The target is a DUF6922 domain-containing protein from candidate phyla bacteria.

Target sequence: MAHPPVWLQGTLWSAKVQTMDMEKDKAYIIHQVLAYGTLAEMLWVLHTYSQEVIRRVFTTVPYKDYRPARFSFIKNYFLGIQGIPMDERRYVKNIPRDIQS

Starting minibinder sequence: NEEEEEEVLEEFSDLIAELLREEGFDSYDDLDEDERRSIKRVLRKHAKKARRLGMSPLSLILYVVSAVRAKIKAIKEQ

Predicted complex (target, then binder):
């Protein structure tokens, strides 16, 4: 069982990294890092799982924990998949004030 | 237009904050208006160019980070 590195623990806060498996938990690891991680952590994910795996997880496994601007950044710039239709409501956490504006 | 330019800045806000902290700034609040404007201009120009050129995700991020970090360093050394 390959565990995520200890230095990701601050971003992977739902459980101790020593109890995680990089393959079984890859959707959680990818989403947590894309939603909350530093640049170095995002680059680690990109090199660890490949672009194709990350795009597949991002587009096929909804994860309702992104801020609106962060979701947009990941989709449009980090992954460059702006043309792929996605339901933002399945990814963006608590769409604040957007209901009023 | 200004609304679309503000959307790009919001999209990159976490990245900018990270780069500012790397150079010892807490946030944009440590900078004056001209300094903030210049970082935003550098970011918009480079992000738009990288996207237009179809750069890979890694290449895009490195290109933008390098340009923005260089601008922040120039501001710090003034």
């Amino acid at each position: 069982m390959a565990h995520p590195p200890v230095w990701l623990q601050g971003t992977l806060w739902s459980a101790k990294v020593q109890t995680m498996d990089m393959e079984k938990d890859k959707a959680y690891i990818i989403h947590q890092v894309l939603a909350y991680g530093t640049l170095a952590e995002m680059l680690w994910v990109l090199h660890t799982y490949s672009q194709e795996v990350i795009r597949r997880v991002f587009t096929t496994v909804p994860y309702k924990d992104y801020r609106p601007a962060r979701f947009s950044f990941i989709k449009n710039y980090f992954l460059g998949i702006q043309g792929i239709p996605m339901d933002e409501r399945r990814y963006v956490k608590n769409i604040p004030r957007d209901i009023q504006s | 237009n200004e609304e679309e330019e503000e959307e790009v800045l919001e999209e990159f806000s976490d990245l900018i904050a990270e780069l500012l902290r790397e150079e010892g700034f807490d946030s944009y609040d440590d900078l004056d208006e001209d300094e903030r404007r210049s970082i935003k201009r550098v970011l918009r120009k480079h992000a738009k160019k990288a996207r237009r050129l179809g750069m890979s995700p890694l290449s895009l991020i490195l290109y933008v980070v390098s340009a923005v970090r260089a601008k922040i360093k120039a501001i710090k050394e003034q």

All structures and effects on binding described here are computed predictions, not measurements.

## Variant 1: position 12

The starting design is the first template, the best design so far on which each variant is built. In its first helix, p.Phe12Leu replaces a ring that rests against target Phe73 and Tyr77. This mutation is expected to lower affinity sharply. The variant cannot be placed reliably on the target, but the loss suggests that leucine is a poor substitute for a broad ring between aromatic partners.

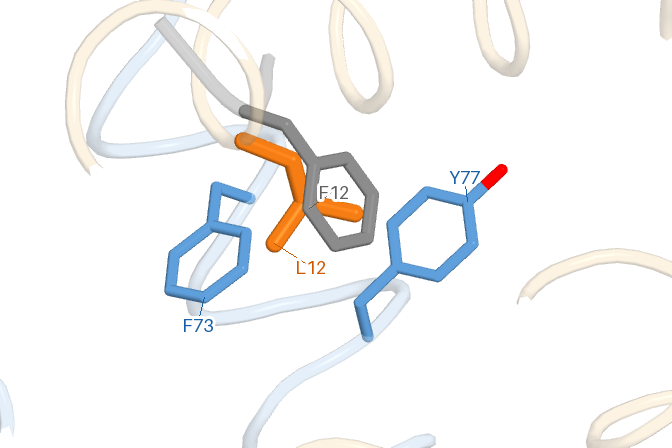
The p.Phe12Leu variant overlaid on the template pose, with the old side chain gray, the new one orange, and target Phe73 and Tyr77 blue. Dashes in these pictures mark polar contacts in a single prediction; the text goes by what most predictions agree on, which may be fewer bonds.

## Variant 2: position 57

In binder helix 3, p.Pro57Asn replaces a proline lying against target Leu79. Predicted binding is better than that of the template, and the mutation is carried forward. Asn57 contacts target Tyr77 and hydrogen-bonds to the Leu79 backbone. A proline side chain cannot make that bond, which may explain the gain in this setting.

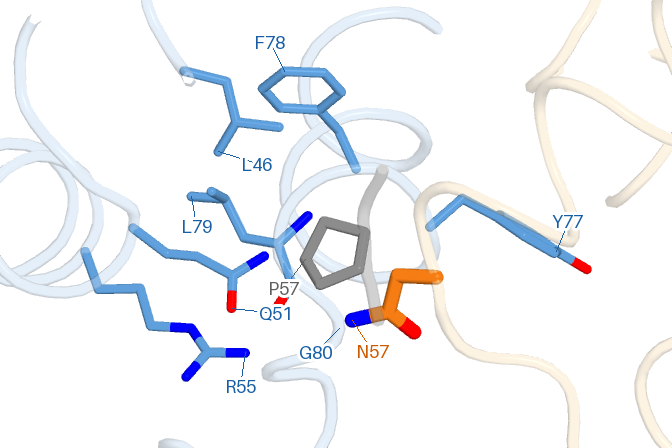
Binder p.Pro57Asn beside target Tyr77, Phe78 and Leu79.

## Variant 3: across three helices

In p.Phe12Ile/p.Ser13Trp/p.Arg51Phe/p.Leu58Trp, the binder gives up Phe12, a serine grazing target Ala69, an arginine hydrogen-bonded to target Tyr77, and a leucine against target Leu43 and Leu46. When these mutations are introduced, the modelled complex is much weaker. No dependable pose emerges. Losing the Phe12 ring may contribute, as may crowding by the new aromatic groups.

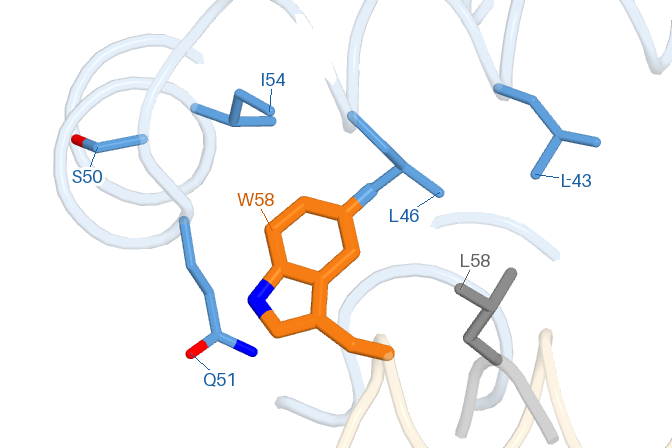
Binder p.Leu58Trp near target Leu43, Leu46 and Ile54.

## Variant 4: helices 1 and 2

The set p.Val8Phe/p.Phe12Met/p.Asp14Gln/p.Arg51Ile changes three binder residues around target Tyr77, which Val8 only brushes, and the aspartate that forms salt bridges with target Arg67 and Arg70. In the computed evaluation, it hurts binding greatly.

Phe8 now reaches target Phe73 and Tyr77, while Met12 touches only Phe73. Gln14 has a hydrogen bond to target Arg67 in place of the salt bridges, Ile51 meets target Tyr77 without bonding, and binder Glu11 loses its hydrogen bonds. The added ring apparently cannot repay these losses.

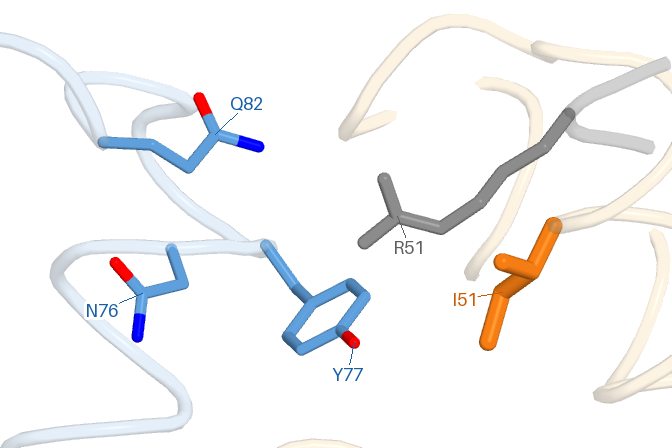
Binder p.Arg51Ile near target Asn76 and Tyr77.

## Variant 5: positions 8, 12, 18 and 51

The same three neighbours of target Tyr77 change in p.Val8Met/p.Phe12Gln/p.Glu18Asp/p.Arg51Tyr, along with binder Glu18, which touches target Thr38 and hydrogen-bonds to the Leu39 backbone. The combination is expected to lower affinity severely. Its contacts are uncertain, but polar glutamine plausibly suits the aromatic patch poorly, and aspartate may fall short of the backbone.

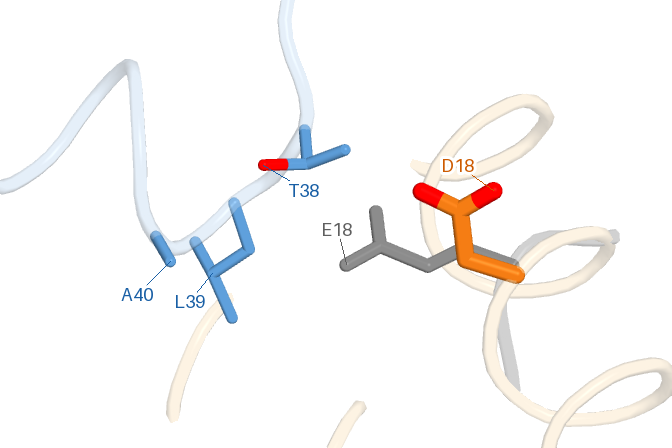
Binder p.Glu18Asp overlaid on the template pose, beside target Thr38, Leu39 and Ala40.

## Variant 6: positions 14, 15 and 57

With p.Asp14Trp/p.Leu15Trp/p.Asn57Ile, the binder exchanges its salt-bridging aspartate, a leucine against target Leu39 and Phe73, and the asparagine bonded to target Leu79. Predicted binding is far worse than the template's, and no credible arrangement of the complex is found. Lost charge pairing and the bulk of adjacent tryptophans are possible causes.

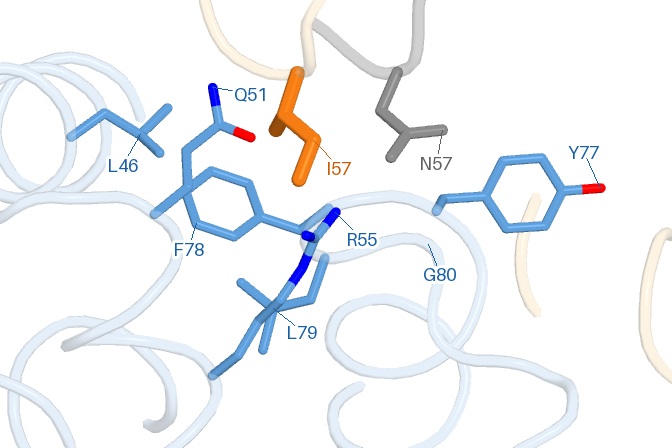
Binder p.Asn57Ile beside target Tyr77, Phe78 and Leu79.

## Variant 7: helices 1 and 3

The set p.Glu11Leu/p.Asp14Phe/p.Leu15Ile/p.Asn57Gln alters those three positions plus binder Glu11, which hydrogen-bonds to target Ser72 and Asn76 and lies along Phe73 and Tyr77. When it is introduced, the predicted complex is much weaker. The pose is unresolved, though removing two acidic groups together may leave helix 1 with too little polar anchoring.

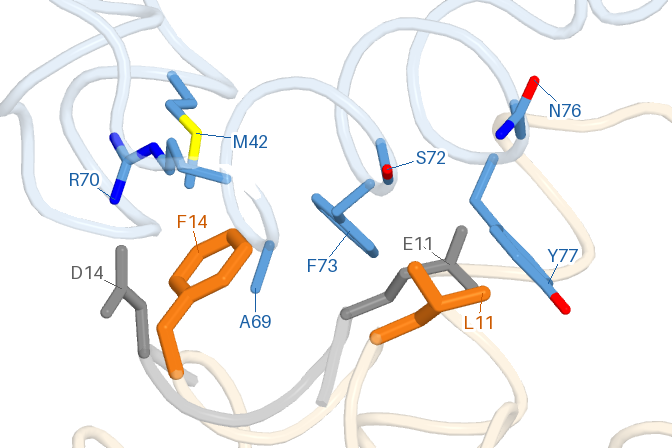
Binder p.Glu11Leu/p.Asp14Phe facing target Arg70, Ser72, Phe73 and Asn76.

## Variant 8: three leucines

Of the binder leucines replaced in p.Leu19Ala/p.Leu53Ala/p.Leu58Glu, only Leu58 has steady partners, target Leu43 and Leu46. Evaluated by computation, the mutations help binding, and all three enter the template.

Glu58 still touches target Leu43 and adds a hydrogen bond to His47. Ala19 meets target Leu39, while Ala53 has no lasting contact. The binder also shifts, bringing its Glu5 and Val8 onto the target and loosening Glu11. Glutamate may suit a site where leucines border a histidine, but its contribution is not isolated.

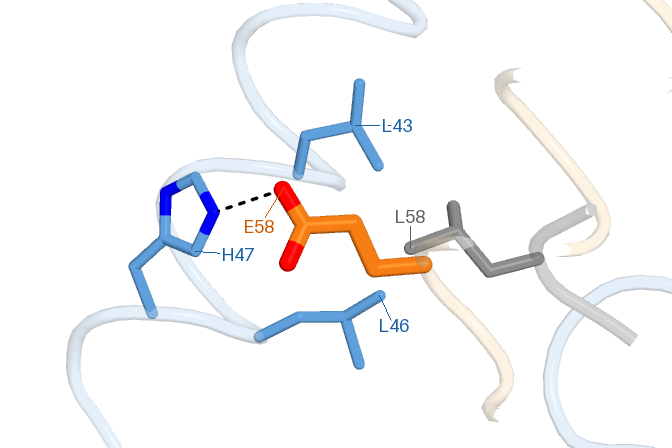
Binder p.Leu58Glu with target Leu43, Leu46 and His47.

## Variant 9: three glutamates and an alanine

In p.Glu6Gln/p.Glu7Lys/p.Glu23Asn/p.Ala47Val, binder Ala47 starts out against target Tyr77, Glu7 skims target Ala69, and the other glutamates lack steady partners. These mutations are expected to raise affinity, and the variant becomes the template.

Val47 stays on target Tyr77, and Lys7 brushes target Ser72 and Asn76. The pose shifts again, restoring the contacts of binder Glu11 and releasing those gained by Glu5 and Val8. Fuller packing by valine could help, as could the reduced negative charge.

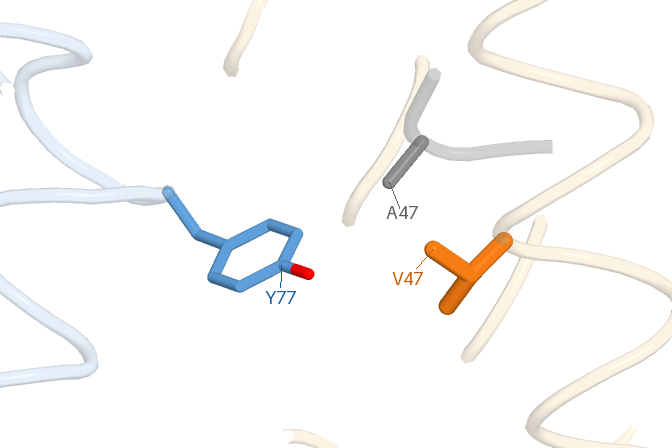
Binder p.Ala47Val against target Tyr77.

## Variant 10: positions 14, 57, 62 and 65

The set p.Asp14Trp/p.Asn57Phe/p.Leu62Met/p.Val65Trp replaces the binder's partners for the target arginines and Leu79 backbone, a leucine grazing target Leu39 and Leu43, and a valine on Leu39. Predicted binding is on par with that of the template, which is retained.

Trp14 spreads over target Leu39, Met42, Arg70 and Phe73, and Phe57 joins target Phe73, Tyr77 and Phe78. Met62 and Trp65 keep their predecessors' partners, while binder Leu15 loses its own. New nonpolar contact seems to offset the lost interactions.

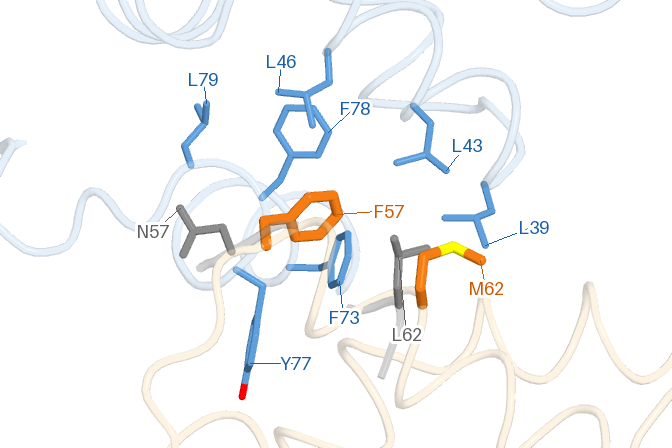
Binder p.Asn57Phe/p.Leu62Met among target Leu39, Leu43, Phe73, Tyr77 and Phe78.

## Variant 11: position 57 again

The reversion p.Asn57Pro removes the binder amide bonded to the target Leu79 backbone. When it is introduced, the modelled complex is about as tight, and the template keeps asparagine. Pro57 only skirts target residues Tyr77 to Gly80. The earlier advantage of asparagine thus appears to depend on context, perhaps because it no longer lies against target Tyr77 in this template.

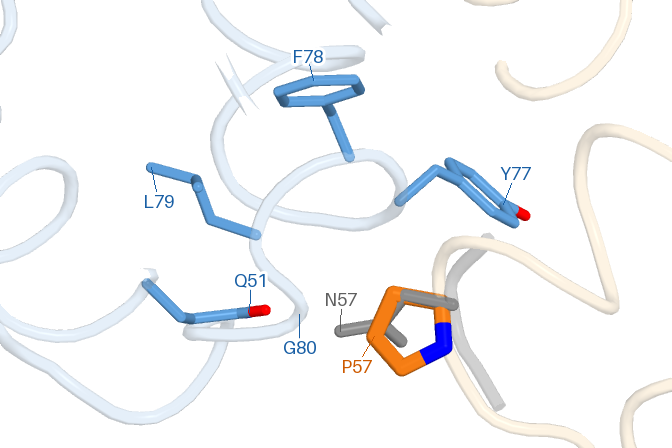
Binder p.Asn57Pro near target Tyr77, Phe78, Leu79 and Gly80.

## Variant 12: positions 11, 18, 51 and 61

In p.Glu11Leu/p.Glu18Asp/p.Arg51Ala/p.Ile61Leu, the binder's hydrogen-bond partners for target Ser72, Asn76, Leu39 and Tyr77 change, together with an isoleucine seated on target Phe73 and Phe78. The computed evaluation shows binding badly hurt. With no trustworthy pose, the cause stays open, although several anchors are probably disturbed at once.

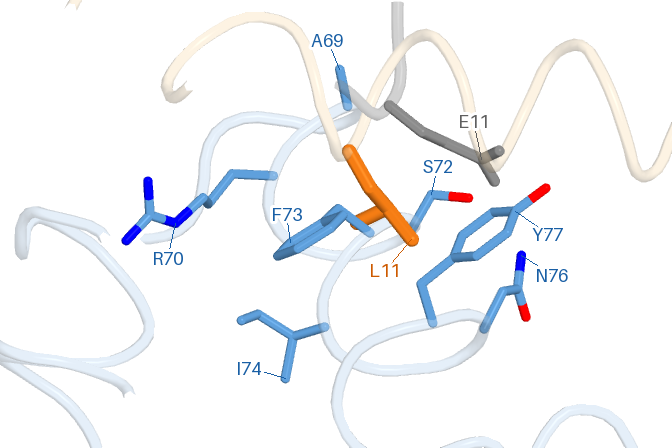
Binder p.Glu11Leu overlaid on the template pose, near target Ser72, Phe73, Asn76 and Tyr77.

## Variant 13: position 14

The mutation p.Asp14Pro replaces the binder carboxylate paired with target Arg67 and Arg70. It is expected to lower affinity greatly. Pro14 touches target Ala69 and Arg70 without salt bridges, and binder Leu15 leaves target Leu39. Proline probably distorts helix 1 while offering little of the compensating surface that tryptophan supplies in variant 10.

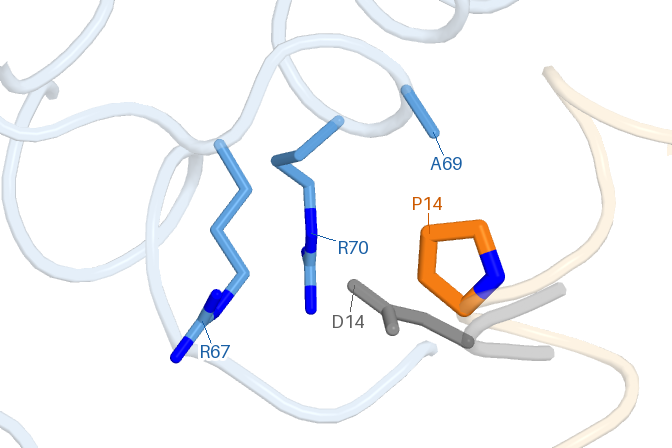
Binder p.Asp14Pro facing target Arg67, Ala69 and Arg70.

## Variant 14: position 77

Near the binder's C terminus, p.Glu77Asn changes a residue with no steady target partner. Predicted binding matches that of the template, which stays unchanged. The asparagine also makes no lasting contact, the likely reason it matters little.

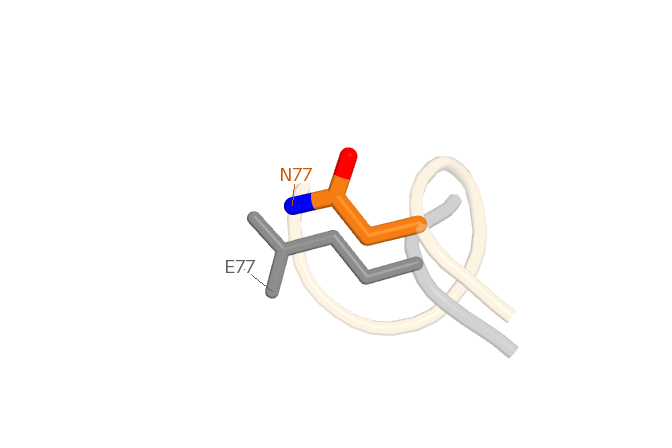
Binder p.Glu77Asn, with no target residue close enough to show.

## Variant 15: position 11

With p.Glu11Gly, the binder drops the side chain spanning target Ser72, Phe73, Asn76 and Tyr77. When glycine is introduced, the predicted complex is weaker. Gly11 makes only glancing contact with target Ala69 and Phe73. Lost packing and hydrogen bonds probably combine with glycine's low helix propensity.

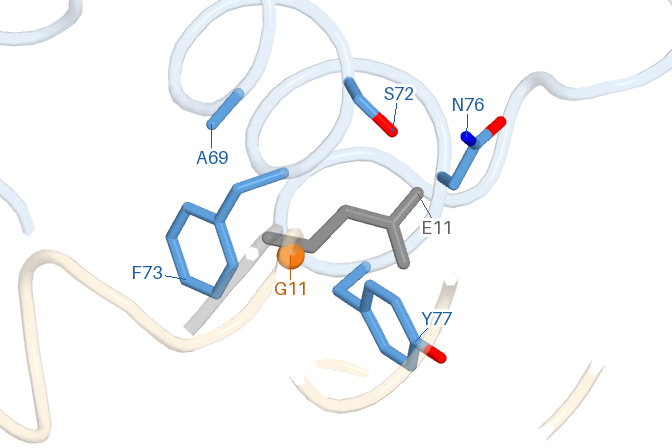
Binder p.Glu11Gly opposite target Ser72, Phe73, Asn76 and Tyr77.

## Variant 16: positions 8, 11, 51 and 58

The set p.Val8Met/p.Glu11Val/p.Arg51Met/p.Glu58Lys alters three binder residues bordering target Tyr77 and the glutamate bonded to target His47. On evaluation, it is predicted to hurt binding.

Val11 preserves packing without hydrogen bonds, and binder Met51 and Leu60 disengage from target Tyr77, which Met8 merely brushes. Lys58 still bonds to target His47, so the losses around target Ser72 and Tyr77 seem the likelier cause.

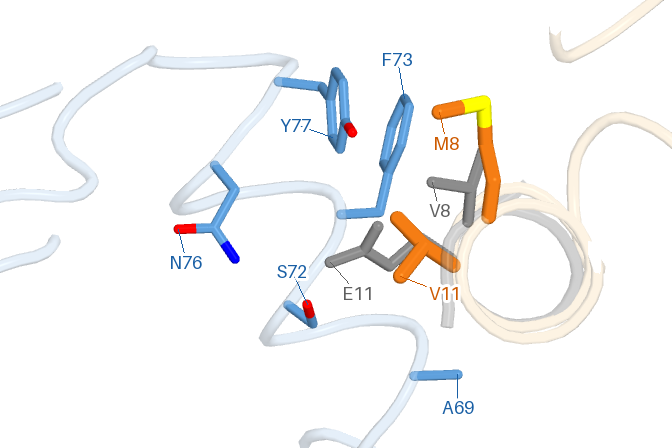
Binder p.Val8Met/p.Glu11Val near target Ser72, Phe73 and Tyr77.

## Variant 17: position 11 again

In p.Glu11Asn, a shorter, neutral amide replaces the binder carboxylate bonded to target Ser72 and Asn76. This is expected to leave affinity intact, and the template keeps glutamate. Asn11 retains the packing and the bond to target Ser72, and trades the Asn76 bond for one to the Phe73 backbone. Hydrogen bonding therefore seems more important here than charge.

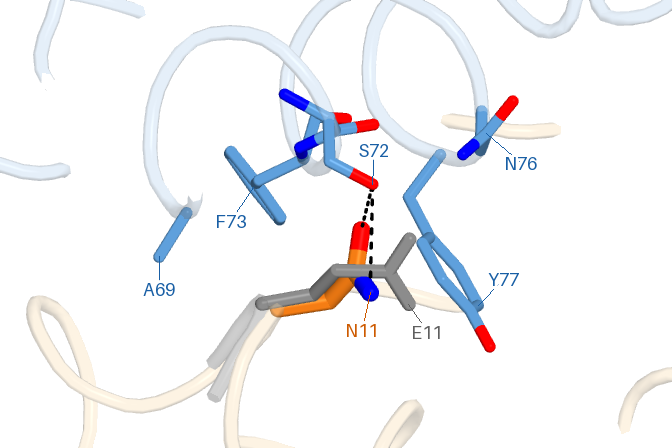
Binder p.Glu11Asn beside target Ser72, Phe73 and Asn76.

## Variant 18: four polar residues

The set p.Glu11Ala/p.Glu18His/p.Asn57Ser/p.Glu58His replaces binder side chains bonded to target Ser72, Asn76 and His47 and the Leu39 and Leu79 backbones. Predicted binding is far worse than that of the template.

Ala11 keeps only its packing, His18 disengages, and His58 scarcely reaches target Leu43 and Leu46. Ser57 bonds to the target Tyr77 backbone, but binder Arg51 loses its bond to that residue. The decline probably reflects accumulated polar losses.

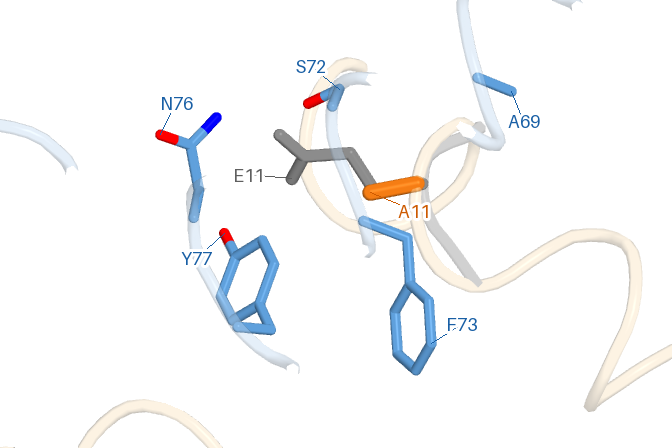
Binder p.Glu11Ala opposite target Ser72, Phe73 and Tyr77.

## What the target asks of a binder

The best design is variant 9, predicted to bind far better than the starting design, with a confidently modelled interface. It carries p.Glu6Gln/p.Glu7Lys/p.Leu19Ala/p.Glu23Asn/p.Ala47Val/p.Leu53Ala/p.Pro57Asn/p.Leu58Glu.

Final sequence: NEEEEQKVLEEFSDLIAEALRENGFDSYDDLDEDERRSIKRVLRKHVKKARRAGMSNESLILYVVSAVRAKIKAIKEQ

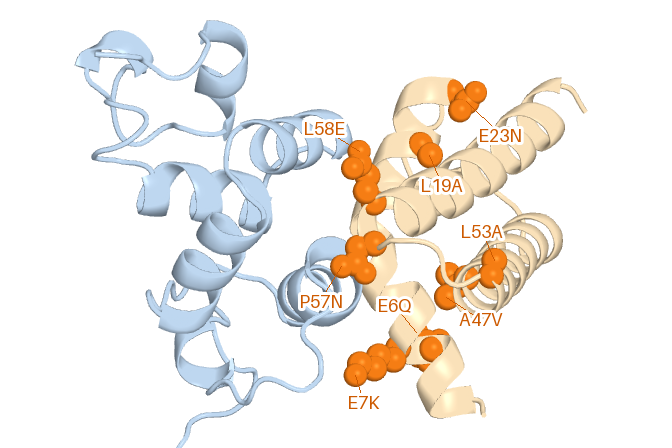
The final complex, with the target pale blue, the binder pale orange and side chains that differ from the start as orange spheres.

The predictions favor nonpolar cover for target Phe73, Tyr77 and Phe78, supplied by binder Phe12, Val47, Leu60 and Ile61, with Leu15 and Val65 covering target Leu39. Binder position 12 appears to need its ring, since even leucine fares much worse.

Around this core, they favor well-placed polar groups on the binder: glutamate or asparagine at 11, Asp14 opposite the target arginines, Glu18 at the target Leu39 backbone, Arg51 on target Tyr77 and Glu58 beside target His47. Support for the last three comes only from combined mutations. Binder position 57 is tolerant in the final setting, and tryptophan at 14 is accommodated in one combination, without gain.

The predictions argue against proline at 14, glycine at 11, and removing several hydrogen-bonding side chains together without supplying substantial new packing.